# Fitting a minibinder to a putative HTH-type transcriptional regulator

How does a binder grip a surface where oily side chains lie among acids and bases? It has to shield the nonpolar groups while leaving charged ones with a partner or access to water. A patch of helix and loop on a putative HTH-type transcriptional regulator from Burkholderiales poses this problem to a 90-residue minibinder. All structures and binding outcomes here are computed, not measured.

Target sequence: MKRSTTRSKEATHERIVDAGARLIRRSGYDGVAIADIMKHAGLTHGGFYGHFASREAMLVELADRAGADAIATFLHCAAAVPAEHSLRALLRAYLSKEHVKNPEAGCPIAALGTEMPRQAPAVRRAITRRIKEMIEVVSRQSADWGEPDAHKRALATAATMIGAVIVARAVDEEPLSESMLEAALEHLVCGAD

Starting binder: MTPEEKAERRREIAKEMYLAARDVYRKFMGPSPPDEGFDPDGDISESDLLFYGLYHFSELASNEDYKDTPDVQNLKALFRVLRKRIRALE

Backbone model:
């Protein structure tokens, strides 16, 4: 009772962050307005300053949430199979037509990475933290996790995964898009074991 | 053990990996990243500790001047033990 307004504000804040994290991945940082995010959360633009000190503060939270959501999604796919198949399962889920077609539910680096050099330092820091976390998630799926070769391979794996999805989204020929994903998956599976 | 207790144990192991690799890195290669604002005794995540622990180790183990030194070989043996302990807590 005494804390119900605080819990209601917290629940509203989570709706804004959840809606915004999806919207920035769909439309880009530069393509999303505060009003659009607030509208998707069922609020007016005026409610914004009750939740965030600035647009930049909001974008930091959105980047962090988008990264956390993506990591949880891909970890869930890895956990759905025996450990010896977990890297392949993660890679297959990431390098998928579903991920290409649904950027709002996917990796924020693939959706937003090219925008990051133009963003405020705090936004870049938040996404950098999530990139490091994704690299470690990929690395931990390997039997040789903790060996020096595995670390450099995980860096290359992450770069290849992201690049493949970016290109698969960019091209306007479905067979080329699918071929990009398949080639990356085949390459990484052979190199990841 | 609760999930929270496991997570704290994993974080402490990740810190050990980071500190060991950082100390060897600094001995041979000089100042190490990250230096500013990265306090392994502070509120730093398991993921950040692991990333930089593995970064330092990878740089040492791929360096032709240092990879075969006793320091780097001992670090390799340590990482093999500690990675198993982290996996046991997942």
């Amino acid at each position: 009772m005494k804390r119900s307004t605080t819990r209601s504000k917290e629940a509203t804040h989570e709706r804004i962050v959840d809606a915004g994290a999806r919207l920035i991945r769909r439309s880009g940082y530069d393509g999303v307005a505060i009003a659009d995010i607030m509208k998707h959360a069922g609020l007016t633009h005026g409610g914004f300053y009750g939740h965030f000190a600035s647009r930049e503060a909001m974008l930091v939270e959105l980047a962090d949430r988008a990264g956390a959501d993506a990591i949880a999604t891909f970890l869930h796919c890895a956990a759905a199979v025996p450990a010896e198949h977990s890297l392949r399962a993660l890679l297959r889920a990431y390098l998928s037509k579903e991920h290409v077609k649904n950027p709002e539910a996917g990796c924020p680096i693939a959706a937003l990475g090219t925008e990051m050099p133009r963003q405020a330092p705090a936004v870049r820091r938040a996404i950098t933290r999530r990139i490091k976390e994704m690299i470690e998630v990929v690395s931990r799926q390997s039997a040789d996790w903790g060996e020096p070769d595995a670390h450099k391979r995980a860096l290359a794996t992450a770069a290849t995964m992201i690049g493949a999805v970016i290109v698969a989204r960019a091209v306007d020929e479905e067979p080329l898009s699918e071929s990009m994903l398949e080639a990356a998956l085949e390459h990484l599976v052979c190199g990841a074991d | 053990m609760t999930p929270e207790e496991k997570a704290e144990r994993r974080r402490e192991i990740a810190k050990e990996m980071y500190l060991a690799a950082r100390d060897v890195y600094r001995k041979f290669m000089g100042p190490s990243p990250p230096d500013e604002g990265f306090d392994p005794d502070g509120d730093i995540s398991e993921s950040d500790l692991l990333f930089y622990g593995l970064y330092h180790f990878s740089e040492l183990a791929s360096n032709e001047d240092y990879k075969d030194t006793p320091d780097v070989q001992n670090l390799k043996a340590l990482f093999r033990v500690l990675r198993k302990r982290i996996r046991a807590l997942e």

Each design is compared with the parent sequence, meaning the best so far. All mutations are in the binder.

## 1. p.Leu50Lys and p.Ile86Gln

Is binding increased, decreased or unchanged by p.Leu50Lys with p.Ile86Gln?

Result: Predicted to decrease, so the parent sequence stays. Leu50 on binder helix 2 and Ile86 on helix 3 both rest against target Trp145, and Leu50 also meets target Glu136. The mutant cannot be placed reliably, but polar replacements plausibly cover the tryptophan ring poorly.

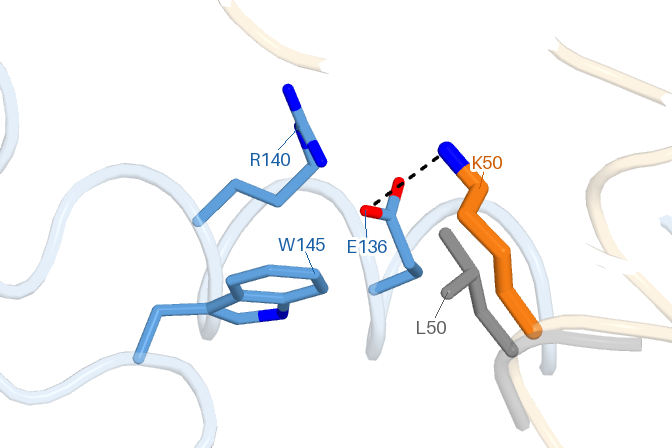
The p.Leu50Lys site, with the old side chain gray, the new one orange, and target Glu136, Arg140 and Trp145 blue. These views use one predicted model apiece and draw its polar contacts as dashes; the discussion ignores those that don't recur across predictions.

## 2. p.Ser58Gln and p.Lys76His

What happens when the binder carries p.Ser58Gln and p.Lys76His?

Result: Predicted binding stays about level, and neither is kept. The longer Gln58 shifts a backbone hydrogen bond from target Pro148 to Lys152, while His76 on helix 3 reaches Pro148. Binder Phe51 and Phe57 lose some packing, which may offset the gains.

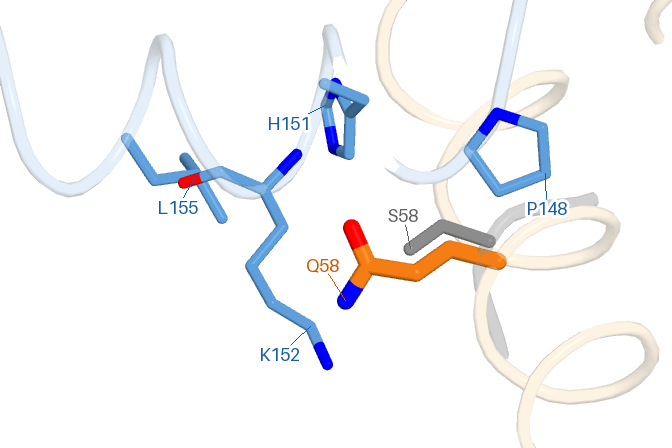
Mutation p.Ser58Gln beside target Pro148, His151, Lys152 and Leu155.

## 3. p.Phe57Tyr

True or false: p.Phe57Tyr makes a weaker binder?

Result: False; modelled binding barely shifts, and Phe57 stays. Either ring on helix 2 touches target Pro148. The mutant loses contacts, including packing against target Glu147 and binder Glu59's salt bridge to target Lys152, apparently at little cost.

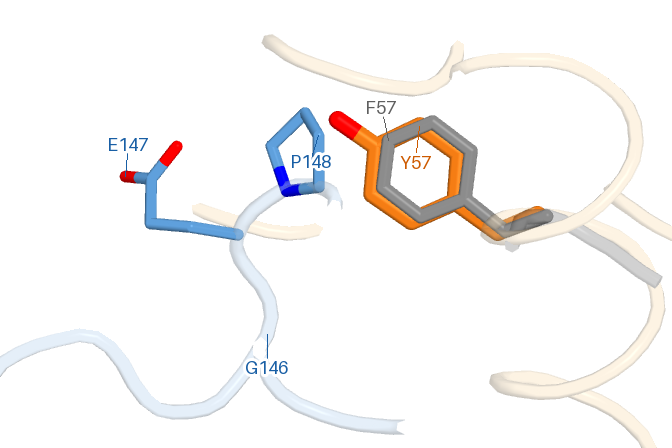
Mutation p.Phe57Tyr with target Gly146, Glu147 and Pro148.

## 4. p.Arg87Tyr

Plainly, does p.Arg87Tyr help or harm binding?

Result: It harms predicted binding and is dropped. Arg87 on helix 3 lies against target Trp145 and hydrogen-bonds to the backbone of target Arg140 and Ser142. The mutant's arrangement is uncertain, but tyrosine probably cannot reproduce arginine's flexible reach and spread of hydrogen-bond donors.

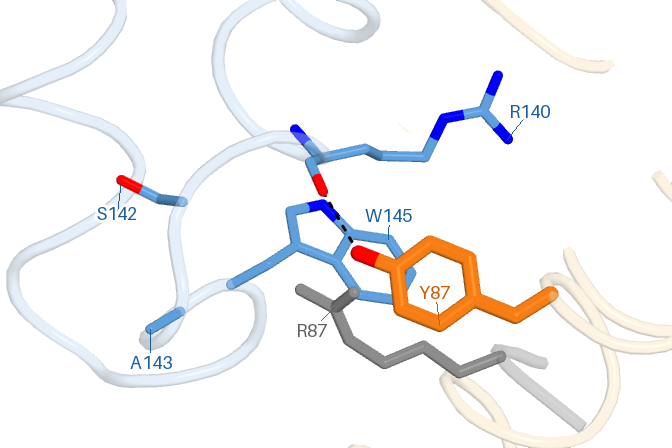
Mutation p.Arg87Tyr near target Arg140, Ser142 and Trp145.

## 5. p.Phe51Ile and p.Ala61Leu

Can I order p.Phe51Ile with p.Ala61Leu without worrying about binding?

Result: No, binding is expected to drop, and both are discarded. On helix 2, Phe51 nestles among target Lys132, Ile135, Glu136, His151 and Leu155, while Ala61 touches target Pro148. No dependable complex emerges; isoleucine may underfill the ring's space, or leucine may crowd the proline.

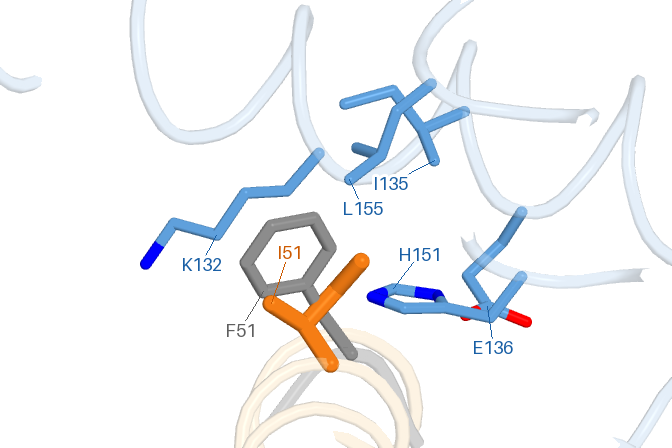
Mutation p.Phe51Ile among target Lys132, Ile135, Glu136, His151 and Leu155.

## 6. p.Asp48Glu and p.Tyr55His

What do p.Asp48Glu and p.Tyr55His mean for target engagement?

Result: Stronger engagement is predicted, making this the parent sequence. On helix 2, the longer Glu48 keeps the salt bridge to target Lys132, adds one to Arg125 and leans on Arg129. His55 hydrogen-bonds to target His151, which tyrosine only grazes. Binder Tyr52 gains a hydrogen bond to target Lys132, while binder Glu59 loses its salt bridge. Either mutation could be responsible.

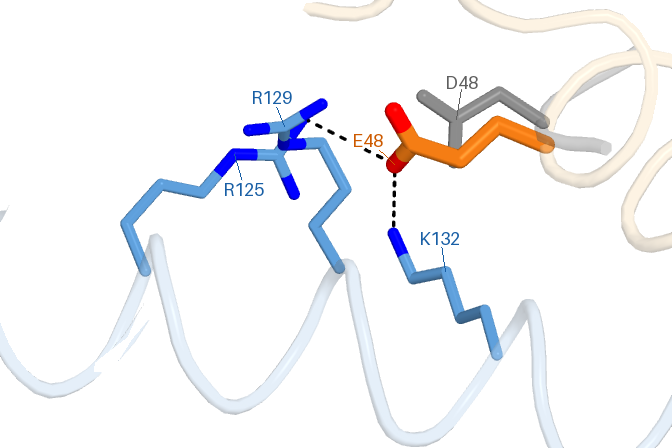
Mutation p.Asp48Glu with target Arg125, Arg129 and Lys132.

## 7. p.Glu48Tyr and p.Ser58Gln

Do p.Glu48Tyr and p.Ser58Gln leave binding increased, decreased or unchanged?

Result: Essentially unchanged in the prediction, so neither is adopted. Tyr48 gives up salt bridges but lies along target Lys132, Arg129 and Glu133, which may compensate. Gln58 meets target Pro148 and His151, as serine does.

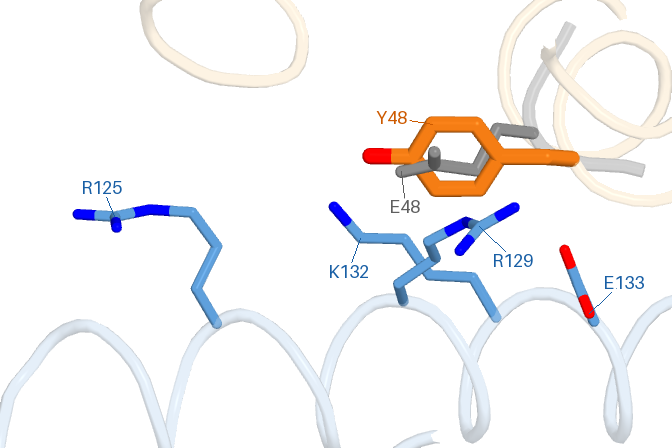
Mutation p.Glu48Tyr beside target Arg125, Arg129, Lys132 and Glu133.

## 8. p.Ala61Lys and p.Glu90Ala

What happens to binding with p.Ala61Lys and p.Glu90Ala?

Result: Computed binding deteriorates, and the parent sequence stands. Position 61 still touches target Pro148, but alanine at the binder's tail forfeits Glu90's salt bridge to target Arg140. That loss is a plausible cause, though the added lysine could contribute.

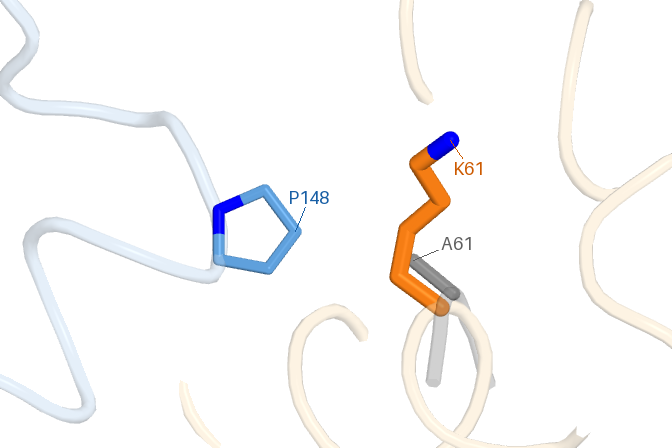
Mutation p.Ala61Lys next to target Pro148.

## 9. p.Arg83Ser

True or false: p.Arg83Ser weakens binding?

Result: False, predicted binding strengthens, and Ser83 joins the parent sequence. This helix 3 position still touches target Trp145 but loses its hydrogen bond to that residue's backbone. Binder Arg80 now settles against target Glu147, suggesting that a small, neutral neighbour relieves crowding or charge repulsion.

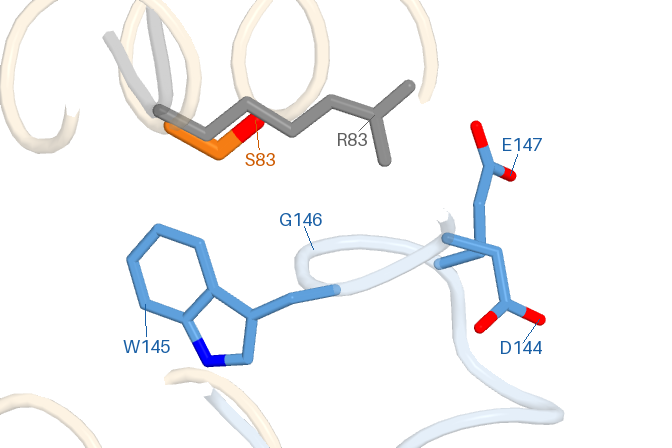
Mutation p.Arg83Ser with target Asp144, Trp145, Gly146 and Glu147.

## 10. p.Glu48Ala

Put simply, does p.Glu48Ala help or harm?

Result: Neither, really, by prediction, and Glu48 stays. Alanine abandons the salt bridge to target Lys132 and contact with Arg129, while binder Glu36 pairs with target Arg125. The acid at position 48 therefore seems dispensable.

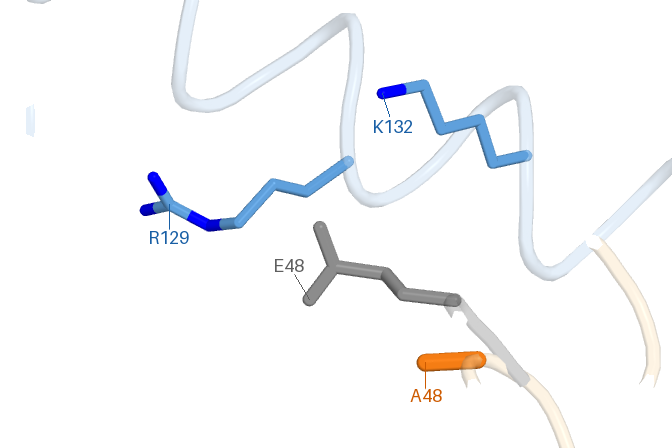
Mutation p.Glu48Ala near target Arg129 and Lys132.

## 11. p.Glu48Arg and p.Ser58Tyr

Can I order p.Glu48Arg with p.Ser58Tyr and expect binding to hold?

Result: No, modelled binding drops, so neither is kept. Arg48 loses the bridge to target Lys132 and brings positive charge near target Arg129. Tyr58 reaches target Lys152 and Leu155, while binder Phe51 loses Leu155 and binder Ser62 loses its hydrogen bond to Lys152. Repulsion, crowding or both may be at work.

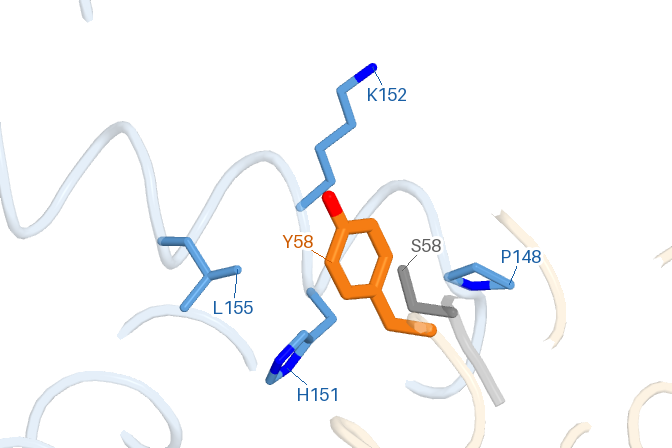
Mutation p.Ser58Tyr beside target Pro148, His151, Lys152 and Leu155.

## 12. p.Ser83Phe and p.Glu90Gln

How should p.Ser83Phe and p.Glu90Gln affect target engagement?

Result: Weaker engagement is predicted, and both are set aside. Phe83 covers target Trp145 and Gly146, but binder Leu54 loses Trp145 and binder Arg80 loses its packing against target Glu147. Neutral Gln90 cannot form the salt bridge to target Arg140. Added bulk and lost charge are both suspects.

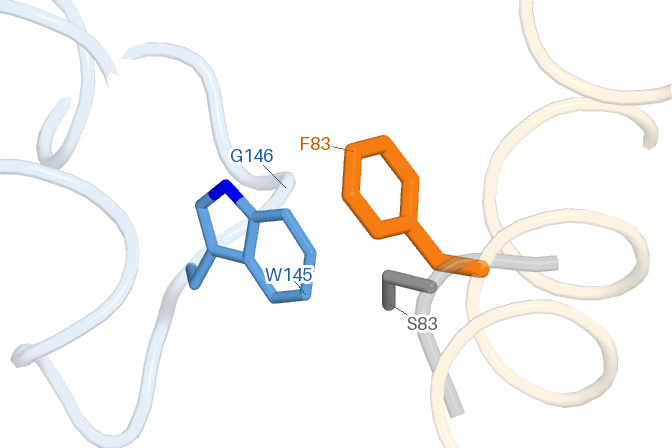
Mutation p.Ser83Phe with target Trp145 and Gly146.

## 13. p.Leu54Val and p.Phe57Leu

Is binding increased, decreased or unchanged with p.Leu54Val and p.Phe57Leu?

Result: Decreased, as computed, so the parent sequence remains. From helix 2, Leu54 spans target Trp145, Gly146 and His151, whereas the shorter valine reaches only His151. Leu57 retains target Pro148, but binder Phe51 loses target Leu155. Reduced nonpolar coverage is a likely cause, though neither mutation is isolated.

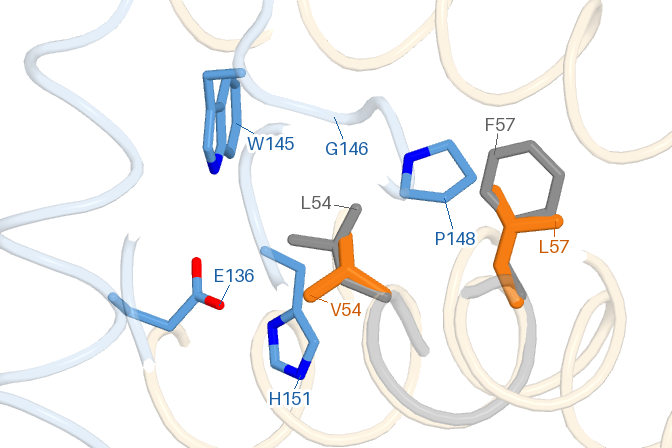
Mutations p.Leu54Val and p.Phe57Leu near target Trp145, Gly146, Pro148 and His151.

## 14. p.Phe51His and p.Ser58Val

What becomes of binding with p.Phe51His and p.Ser58Val?

Result: It is predicted to deteriorate sharply, and neither is retained. No trustworthy placement is available to show why. Polar histidine may suit target Ile135 and Leu155 poorly, and branched valine may strain helix 2 where it faces target Pro148 and His151.

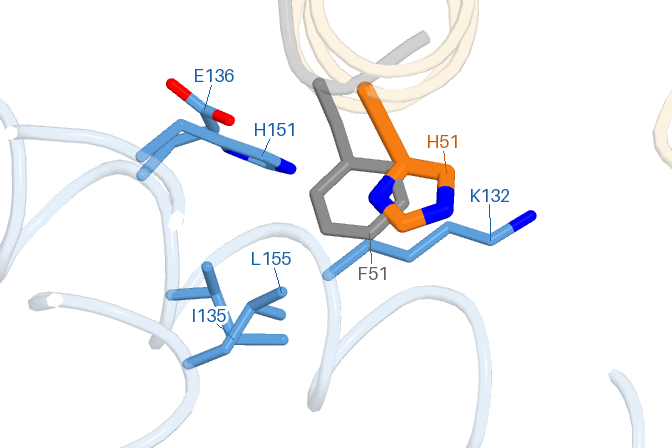
Mutation p.Phe51His among target Lys132, Ile135, Glu136, His151 and Leu155.

## 15. p.Ser47Arg

True or false: p.Ser47Arg loosens the binder's grip?

Result: False; predicted binding hardly moves, and Ser47 stays. Arginine extends this helix 2 contact from target Glu133 to Glu136 and Val137, and binder Ser45 gains a hydrogen bond to Glu133. The arginine forms no salt bridge, which may limit its benefit.

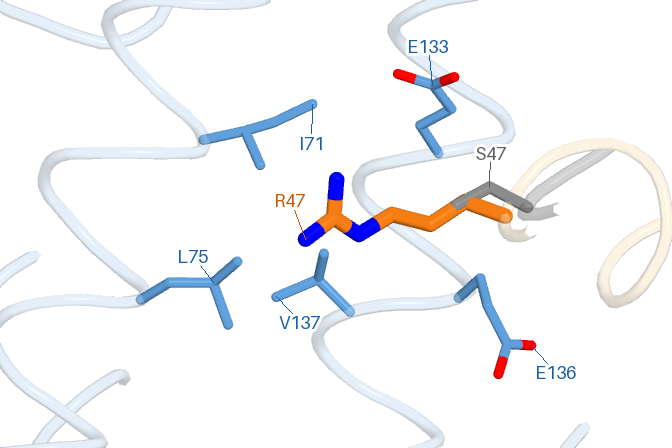
Mutation p.Ser47Arg beside target Glu133, Glu136 and Val137.

## 16. p.Tyr52Asn and p.Ser62His

In plain terms, do p.Tyr52Asn and p.Ser62His help or harm?

Result: They help predicted binding greatly, and both enter the parent sequence. On helix 2, Asn52 replaces ring packing against target Lys132 with a hydrogen bond. His62 trades serine's hydrogen bond to target Lys152 for one to Asp149, and rests against Pro148 and Lys152. Both plausibly suit these charged neighbours, but the credit cannot be divided.

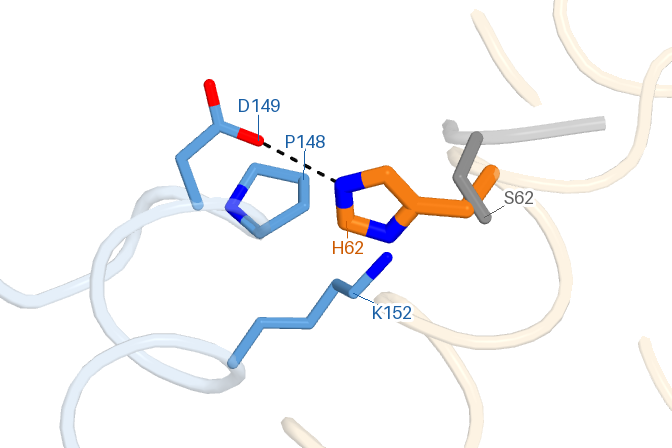
Mutation p.Ser62His with target Pro148, Asp149 and Lys152.

## 17. p.Pro34Asp and p.His62Asn

Can I order p.Pro34Asp with p.His62Asn without losing binding?

Result: Yes, binding is expected to hold steady, though the parent sequence stays. Asp34, in a binder loop, makes no lasting contact where proline grazes target Lys132. Asn62 only brushes target Pro148, Asp149 and Lys152. The contacts do not explain this tolerance, which hints that histidine is not essential here.

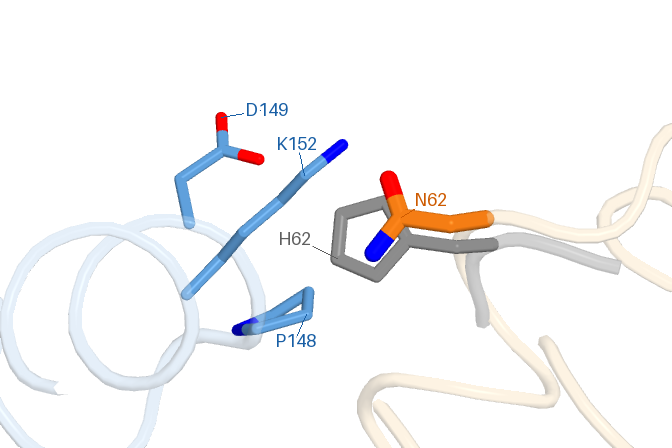
Mutation p.His62Asn near target Pro148, Asp149 and Lys152.

## Which design ranks highest?

Design 16 does, with predicted binding far better than the start. It carries p.Asp48Glu, p.Tyr52Asn, p.Tyr55His, p.Ser62His and p.Arg83Ser.

Final binder: MTPEEKAERRREIAKEMYLAARDVYRKFMGPSPPDEGFDPDGDISESELLFNGLHHFSELAHNEDYKDTPDVQNLKALFRVLSKRIRALE

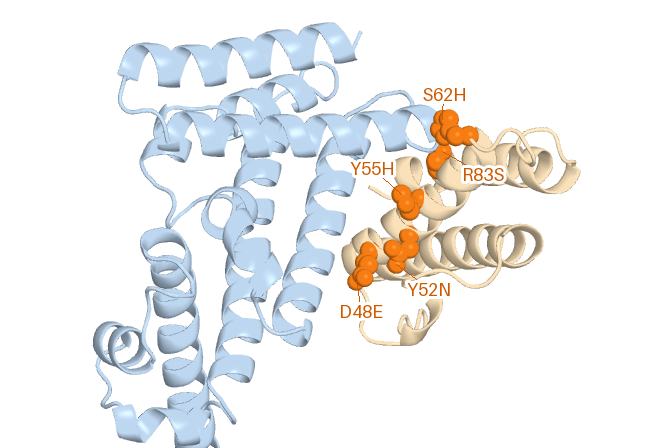
The final complex, with the target pale blue, the binder pale orange and side chains that differ from the start as orange spheres.

## What does this target want from a binder?

The predictions favor a nonpolar core: binder Phe51 against target Ile135, His151 and Leu155, and binder Leu50, Leu54 and Ile86 around target Trp145. Binder Phe57 and Ala61 cover target Pro148, with tyrosine also tolerated at 57.

Around that core they favor well-matched polar groups. Binder Arg87 bonds to the target backbone, and binder Glu46 and Glu90 pair with target Arg140. Binder Asn52, His55 and His62 hydrogen-bond to target Lys132, His151 and Asp149, respectively. Small serine is preferred to arginine at binder position 83, while positions 47 and 48 allow some variety.

The predictions argue against tyrosine at binder position 87. They also disfavor designs that shrink the core or make it polar, remove the acid at 90, put positive charge at 48 or 61, or add large rings at 58 or 83. Those warnings come from paired mutations, so each is tentative on its own.